# Reshaping a minibinder along the edge of PaaI

The surface this binder covers on the bacterial acyl-coenzyme A thioesterase PaaI has two main parts: a helix near the start of the chain and an exposed beta strand. The 75-residue minibinder lays one of its own strands alongside the target's, while its side chains reach across to the helix. All structures and binding effects described here are computed predictions, not measurements.

Target sequence: MDVLKGHALFNNDQVMQEIGADLVEFKEQYAKVQLLIEKRHTQGYGTCHGGTIFALADGAFAVACNTGEYPAVGQHCTISYLKPGKIGDTLTATAIFKAPSGRSEIYDISVTNQNGEIIAEFRGVSRMVIPKK

Starting binder: QEEQVYEIKFEVINKKGEIAERGLLLVIKNNRLSVSKYAPVEKTSKDKELEELASKIAEKLAEAIKKAYEEAKAQ

Modelled complex:
């Protein structure tokens, strides 16, 4: 089952484990990852670190793009931070497939809080690693 | 403590024989349980109500499993 590769990738992701993120749901070209924001995730002004938000979005992206036949790696990622994450927030990164181009795929990852507010928008471009014949 | 991985799979089948399948992956490691819901690619249905019901069942089951695990651990 190719979708199970994405789960294994998440389960072995030491960054996801260290921040305490949970893979809540996944299917072909889709993943939902959640993180409860605690003090250890905060940056110097007391809000959730932008790098933590990036990692959360990247974790969902990695699962979603690794549900197919071939493994995939991130090639290009951009993020826009729209609202701060706060201690006590549950942030949810939801990765959805947008478009293919040969061995590359485009995904959008929306990061929302428990109230449905958009915290960040992330676009990932993945590239499949296809074995030689 | 070693990692333990379990899978629970179920199907919801309507009278037309259409199938919505869901799976839950349970990972137990370091006295913690994580539960991940998934839908296999090859077992999807055009019946939207069937798919929604399967998703609701998976959600409720995941919640129940997490609750049962924490209760057993706390004894």

The target's helix presents L4, H7 and N11, and its strand includes D22 through K27. Each round makes one or more changes to the parent, the best binder design so far.

## Round 1: L25E

Q: How would you characterise the impact of L25E on the bound state?

A: The bound state is predicted to be greatly destabilised. L25, on the binder's second strand, rests against target L4, H7 and F26. With glutamate there, no reliable complex emerges, probably because burying a charge in this largely nonpolar patch is costly. The change is dropped.

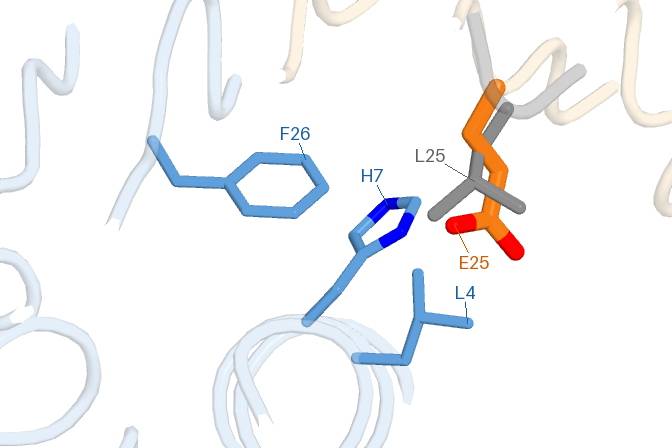
L25E, with the old side chain in gray, the new one in orange, and target L4, H7 and F26 in blue. The close-ups each come from a single predicted structure, whose polar contacts are dashed; the text counts only contacts that most of the models share.

## Round 2: S36D

Q: How does the S36D variant bind compared with the parent?

A: It is predicted to bind far more weakly. S36, on the binder's third strand, hydrogen bonds to the backbone of target L23 and nestles against L23 and F26. Aspartate leaves the binder without a convincing placement, plausibly because it is charged and cannot donate a hydrogen bond. Serine stays.

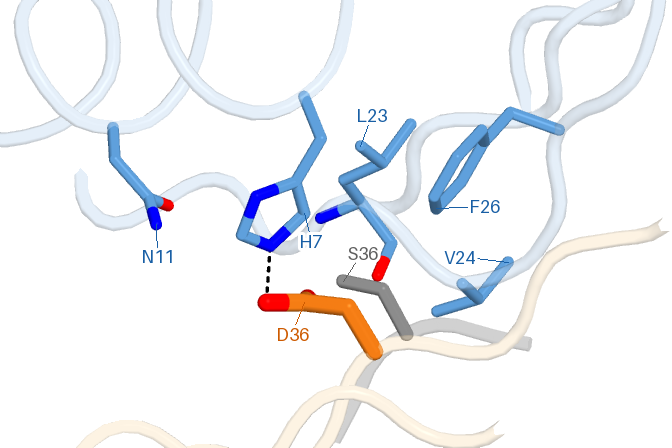
S36D beside target H7, N11, L23, V24 and F26.

## Round 3: K29S+E42V

Q: Would you expect K29S+E42V to improve, impair or maintain binding?

A: It is expected to impair binding severely, and the binder's position becomes uncertain. In the parent, second-strand K29 has no consistent target partner and loop residue E42 only grazes target M1, so the contacts do not explain the loss. Neither change is kept.

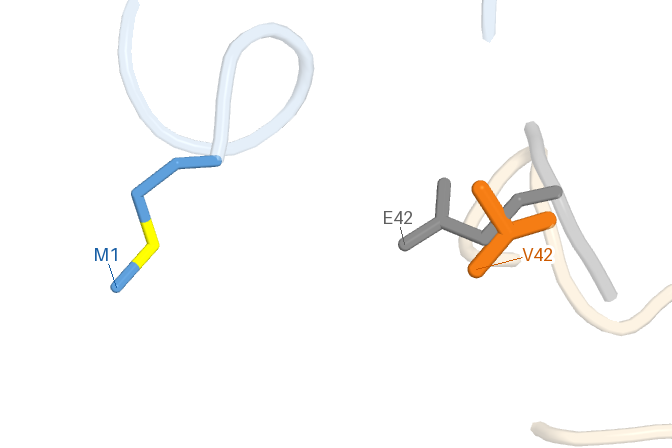
E42V beside target M1.

## Round 4: V41A

Q: What does V41A do to binding?

A: It strengthens predicted binding. This binder loop residue leans on target E28 both before and after, so the contacts offer no clear reason. The smaller alanine may simply let the loop settle more comfortably. V41A joins the parent.

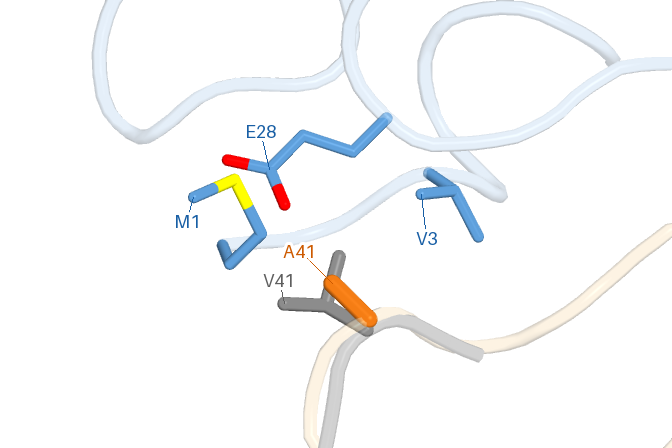
V41A with target M1, V3 and E28.

## Round 5: L25F+A41I

Q: How does L25F+A41I affect the bound state?

A: The modelled bound state is destabilised. Binder L25 touches target H7 and F26 in this parent, and phenylalanine also reaches L4. Isoleucine at binder position 41 adds target M1 to its contact with E28. Despite the extra contacts, one or both larger side chains may fit less well. The parent stands.

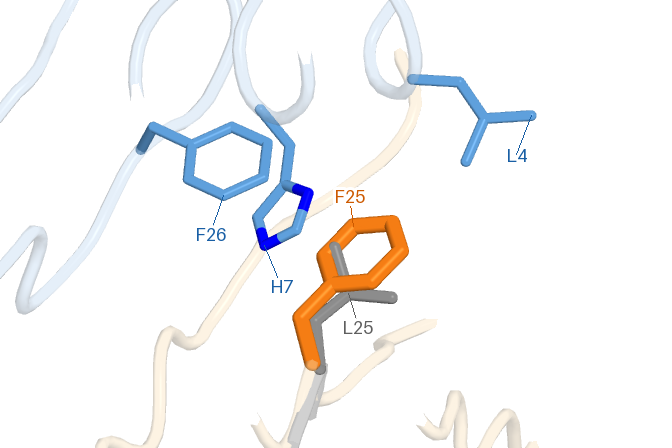
L25F against target L4, H7 and F26.

## Round 6: S34E

Q: Compared with the parent, how does the S34E variant bind?

A: It is predicted to bind more weakly. S34, on the binder's third strand, just brushes target D22. Glutamate gains a hydrogen bond to the backbone of target L23 but brings its negative charge close to D22, and repulsion probably outweighs the gain. Elsewhere, binder A39 picks up target K27 while binder V27 loses target N11. Serine is retained.

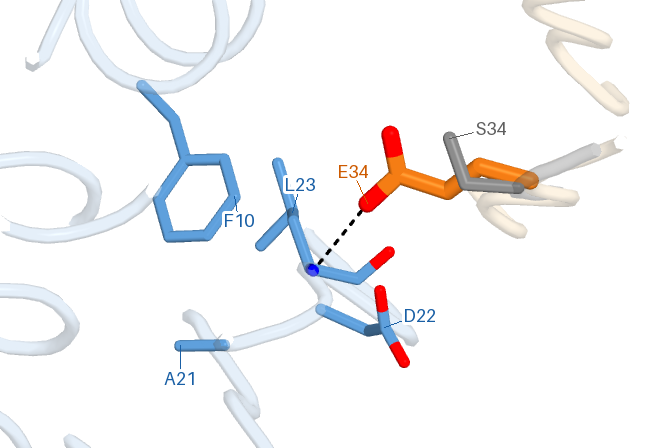
S34E near target F10, A21, D22 and L23.

## Round 7: S36V+Y38N

Q: Is S36V+Y38N likely to improve, impair or maintain binding?

A: The prediction is a large impairment, with no dependable bound arrangement. Valine lacks the hydroxyl that links binder S36 to target L23. Further along that binder strand, asparagine replaces the Y38 ring that covers target V3, L4 and F26. Either loss could matter, and the pair is discarded.

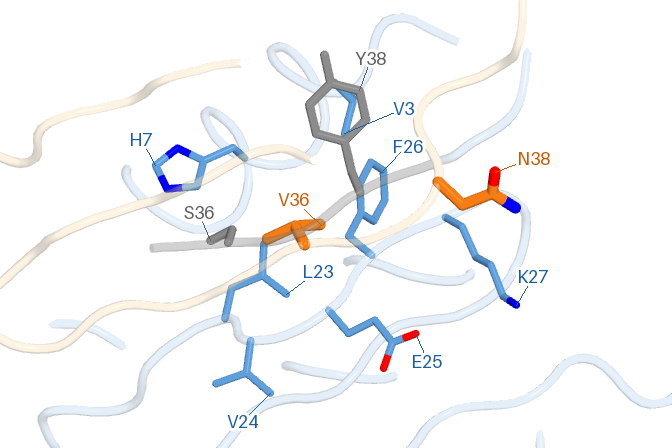
S36V+Y38N facing target V3, H7 and L23 through K27.

## Round 8: K37R+A39V

Q: What does K37R+A39V do to binding?

A: It strengthens computed binding. Binder position 37 keeps its backbone hydrogen bonds to target V24 and F26, and arginine adds a salt bridge to target E25. In the following loop, binder V39 preserves the backbone bond to target F26 and gains contact with K27. Binder A41 also reaches target M1.

Both changes plausibly reinforce the strand pairing, though their contributions cannot be separated. Both join V41A in the parent.

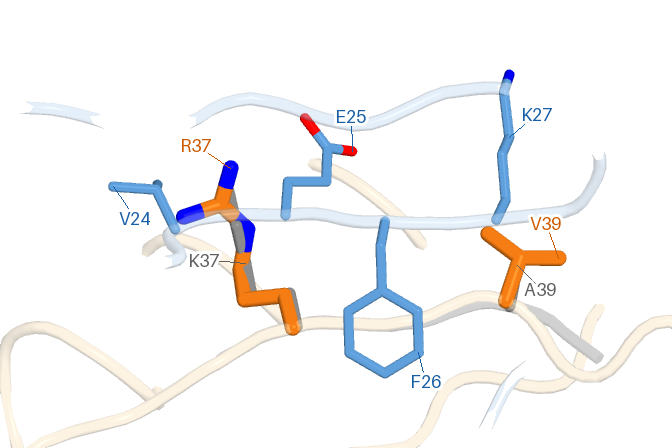
K37R+A39V along target V24, E25, F26 and K27.

## Round 9: R37F+Y38F

Q: How would you characterise the bound state after R37F+Y38F?

A: It is predicted to be less stable. Binder F37 maintains the backbone pairing and lies against target V24 and E25, but cannot form the salt bridge. Binder F38 still covers target L4 and F26 while losing V3. The missing charge, the missing hydroxyl or both may be responsible. Neither change goes forward.

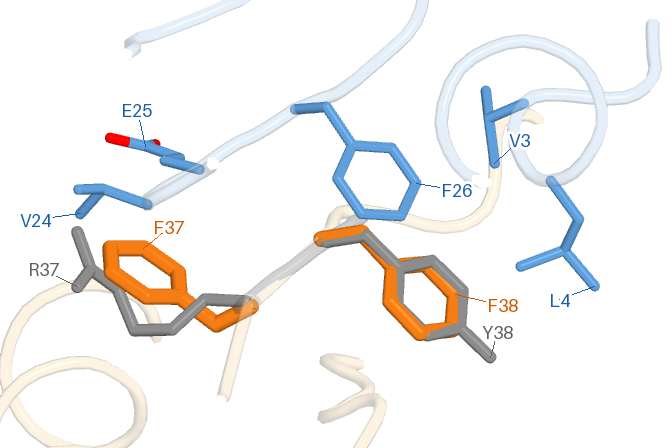
R37F+Y38F with target V3, L4, V24, E25 and F26.

## Round 10: S34R+S36V

Q: How does the S34R+S36V variant bind relative to the parent?

A: Its modelled binding is weaker. Binder R34 forms a salt bridge with target D22, which looks helpful. Binder V36, however, sits against target L23 and F26 without serine's hydrogen bond. That loss may outweigh the new charge pair, although arginine could carry a cost of its own. Both serines stay.

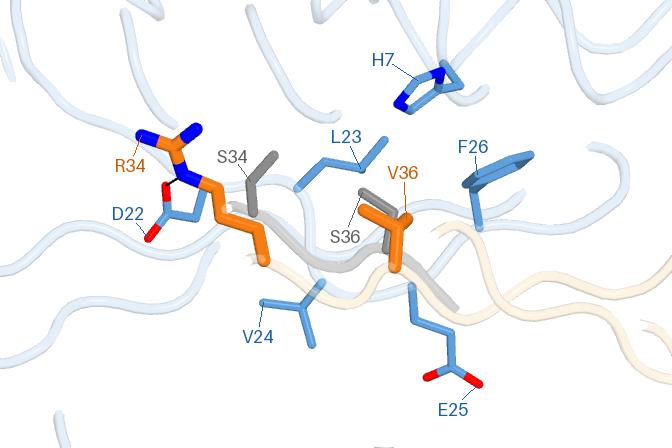
S34R+S36V opposite target H7 and D22 through F26.

## Round 11: S36D

Q: On the current parent, would S36D improve, impair or maintain binding?

A: It is again expected to impair binding sharply. Serine's hydrogen bond to target L23 and its snug fit against F26 give way to an ill-defined complex. The changes adopted since round 2 apparently cannot compensate, and aspartate is rejected.

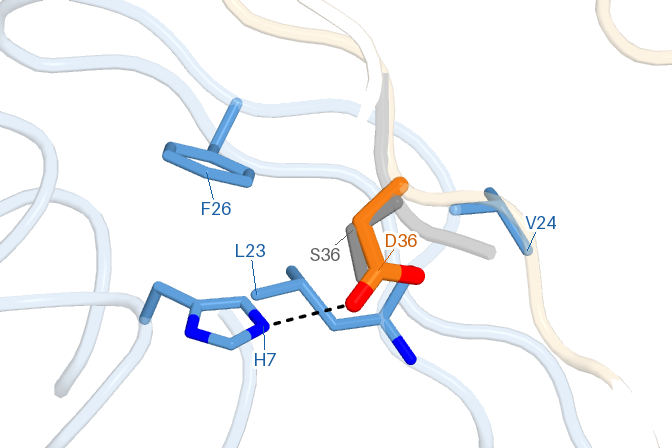
S36D among target H7, L23, V24 and F26.

## Round 12: L25N+S36M

Q: What does L25N+S36M do to binding?

A: It greatly weakens predicted binding, leaving no trustworthy placement. Both original binder residues touch target F26. Asparagine puts a polar amide where leucine also meets target L4 and H7, while methionine replaces the small hydroxyl bonded to target L23 with a long chain. Either could disrupt the fit, and the parent is unchanged.

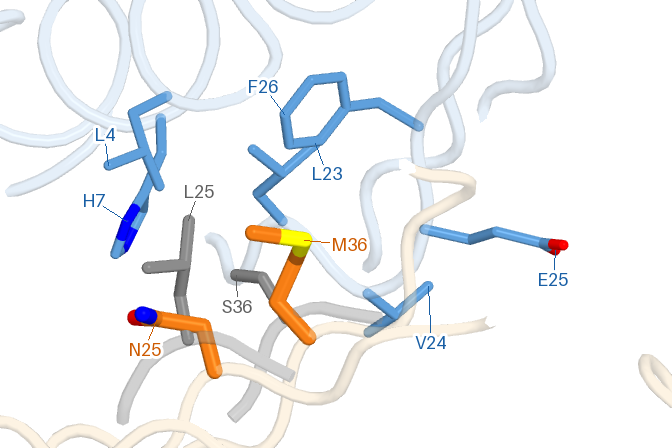
L25N+S36M with target L4, H7 and L23 through F26.

## Round 13: V27Y+R32H

Q: What is the impact of V27Y+R32H on the bound state?

A: The computed bound state is destabilised. On the binder's second strand, tyrosine touches target N11 as valine does. On its third, histidine trades the R32 salt bridge with target D22 for a hydrogen bond. Binder E3 also loses its bond to target N11. Reduced charge pairing or crowding may be the cause, and both changes are dropped.

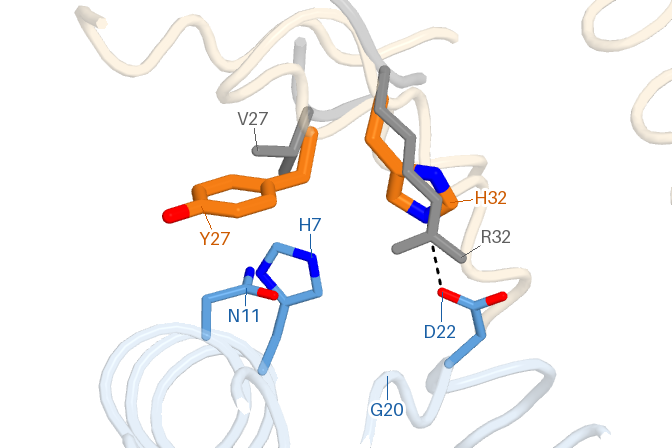
V27Y+R32H near target H7, N11, G20 and D22.

## Round 14: K29L

Q: How does the K29L variant bind compared with the parent?

A: It is predicted to bind much more weakly, with no settled position on the target. Binder K29 only skims target Q17, which hardly explains so large an effect. Together with round 3, this suggests that a long, positively charged side chain matters here. Lysine stays.

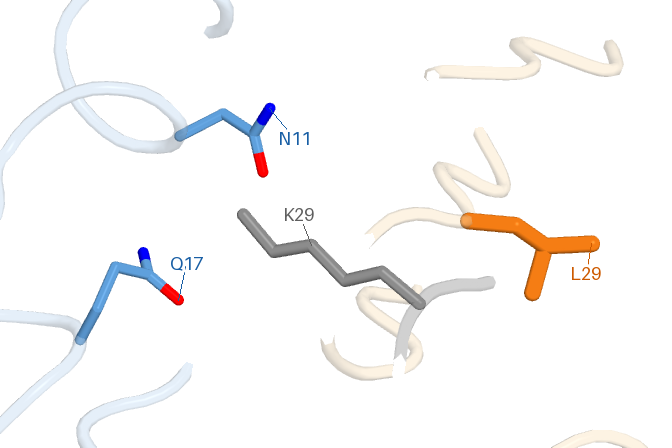
K29L beside target N11 and Q17.

## Round 15: V27I+V39F

Q: Would you expect V27I+V39F to improve, impair or maintain binding?

A: It is expected to impair binding. Binder position 27 shifts its contact from target N11 to H7. Binder F39 holds the backbone bond to target F26 and touches E25 as well as K27, while binder A41 loses target M1. Extra bulk at either site may nudge the binder out of place. Both valines remain.

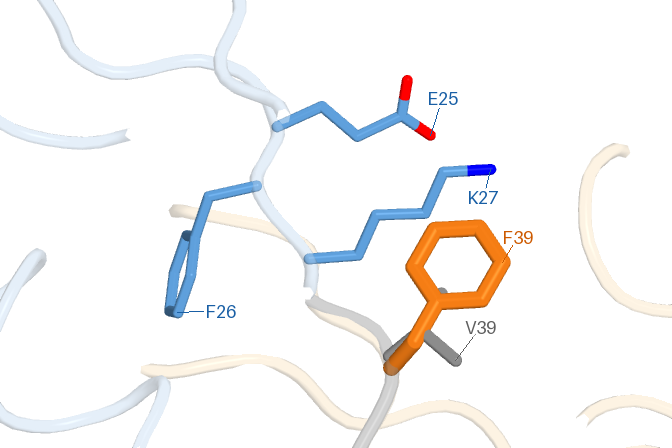
V39F against target E25, F26 and K27.

## Round 16: L25I+S36V

Q: What does L25I+S36V do to binding?

A: It weakens modelled binding. Binder I25 retains target H7 and F26 but no longer reaches L4. Binder V36 gains target H7 and gives up the hydrogen bond to L23, and the bond from binder E3 to target N11 also goes. The missing hydroxyl is again a suspect, though valine is not tested alone. The parent stands.

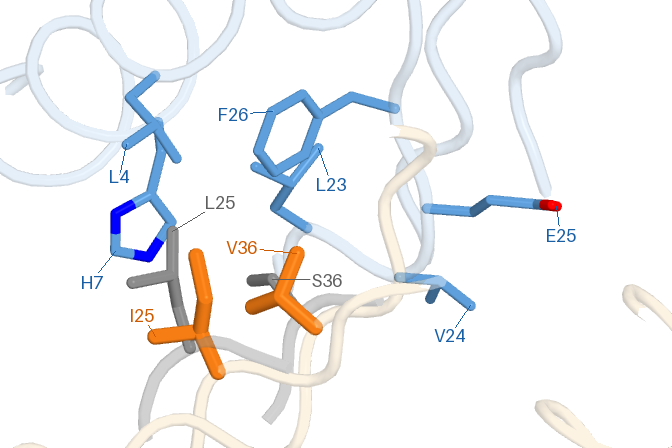
L25I+S36V facing target L4, H7 and L23 through F26.

## Round 17: E3Q

Q: How would you characterise the impact of E3Q on the bound state?

A: Its predicted stability is essentially unaltered. This binder loop residue hydrogen bonds to target N11 as either glutamate or glutamine, suggesting that the charge is dispensable. The parent keeps E3.

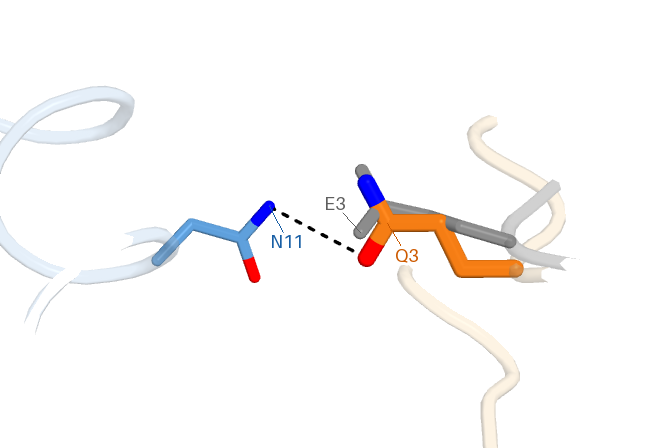
E3Q beside target N11.

## Round 18: K29R+E42G

Q: How does the K29R+E42G variant bind relative to the parent?

A: It is predicted to bind more tightly. Where lysine only skims target Q17, binder R29 hydrogen bonds to both the backbone and side chain of target N11. In the binder's loop, E42 has no lasting contact and glycine just grazes target E28. Arginine's new bonds offer a plausible explanation, but glycine may contribute too. Both changes are kept.

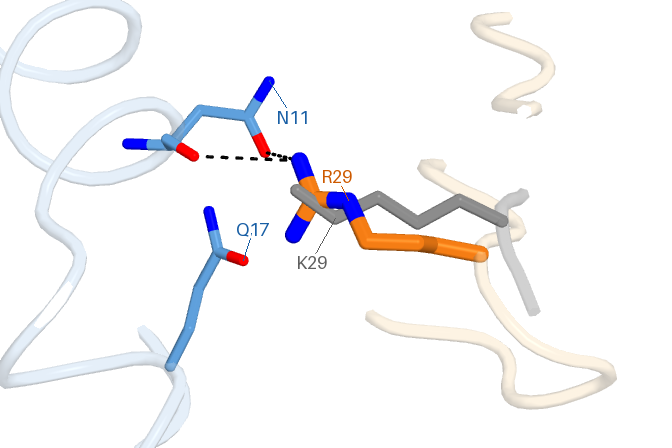
K29R with target N11 and Q17.

## What PaaI wants from a binder

The best design overall carries K29R+K37R+A39V+V41A+E42G. It is predicted to bind far better than the starting design, and its interface is modelled with confidence.

Final binder: QEEQVYEIKFEVINKKGEIAERGLLLVIRNNRLSVSRYVPAGKTSKDKELEELASKIAEKLAEAIKKAYEEAKAQ

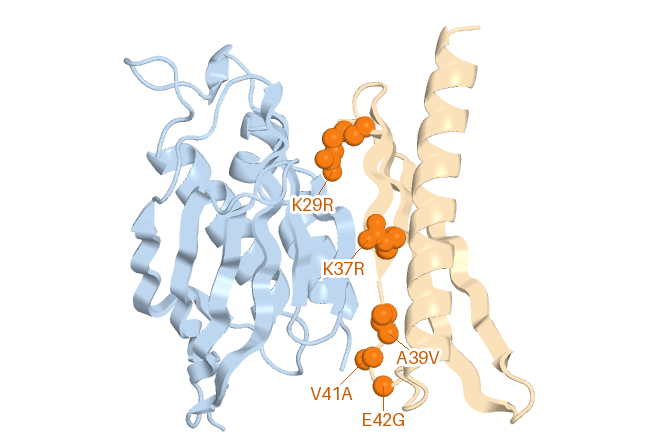
The final complex, with the target in pale blue, the binder in pale orange and side chains that differ from the start as orange spheres.

The predictions favor a binder whose backbone at positions 37 and 39 pairs with the target strand at V24 and F26. Around target F26, they favor the binder's original trio: leucine at 25, a small hydrogen-bonding serine at 36 and an aromatic tyrosine at 38. Every variant that alters this trio fares worse, although many carry a second change.

Around that core, the favored binder offers arginines at 32 and 37 to the acidic target residues D22 and E25, and another at 29 to target N11. It uses compact side chains nearby, with valine at 27 and 39 and alanine at 41. Position 3 accepts glutamate or glutamine. Among the adopted changes, only V41A shows its benefit in isolation.

The predictions argue against negative charge at binder positions 25, 34 and 36, and against losing the long basic side chain at 29. They also suggest caution with added bulk, since a larger side chain can touch more of PaaI in a design whose predicted binding is weaker.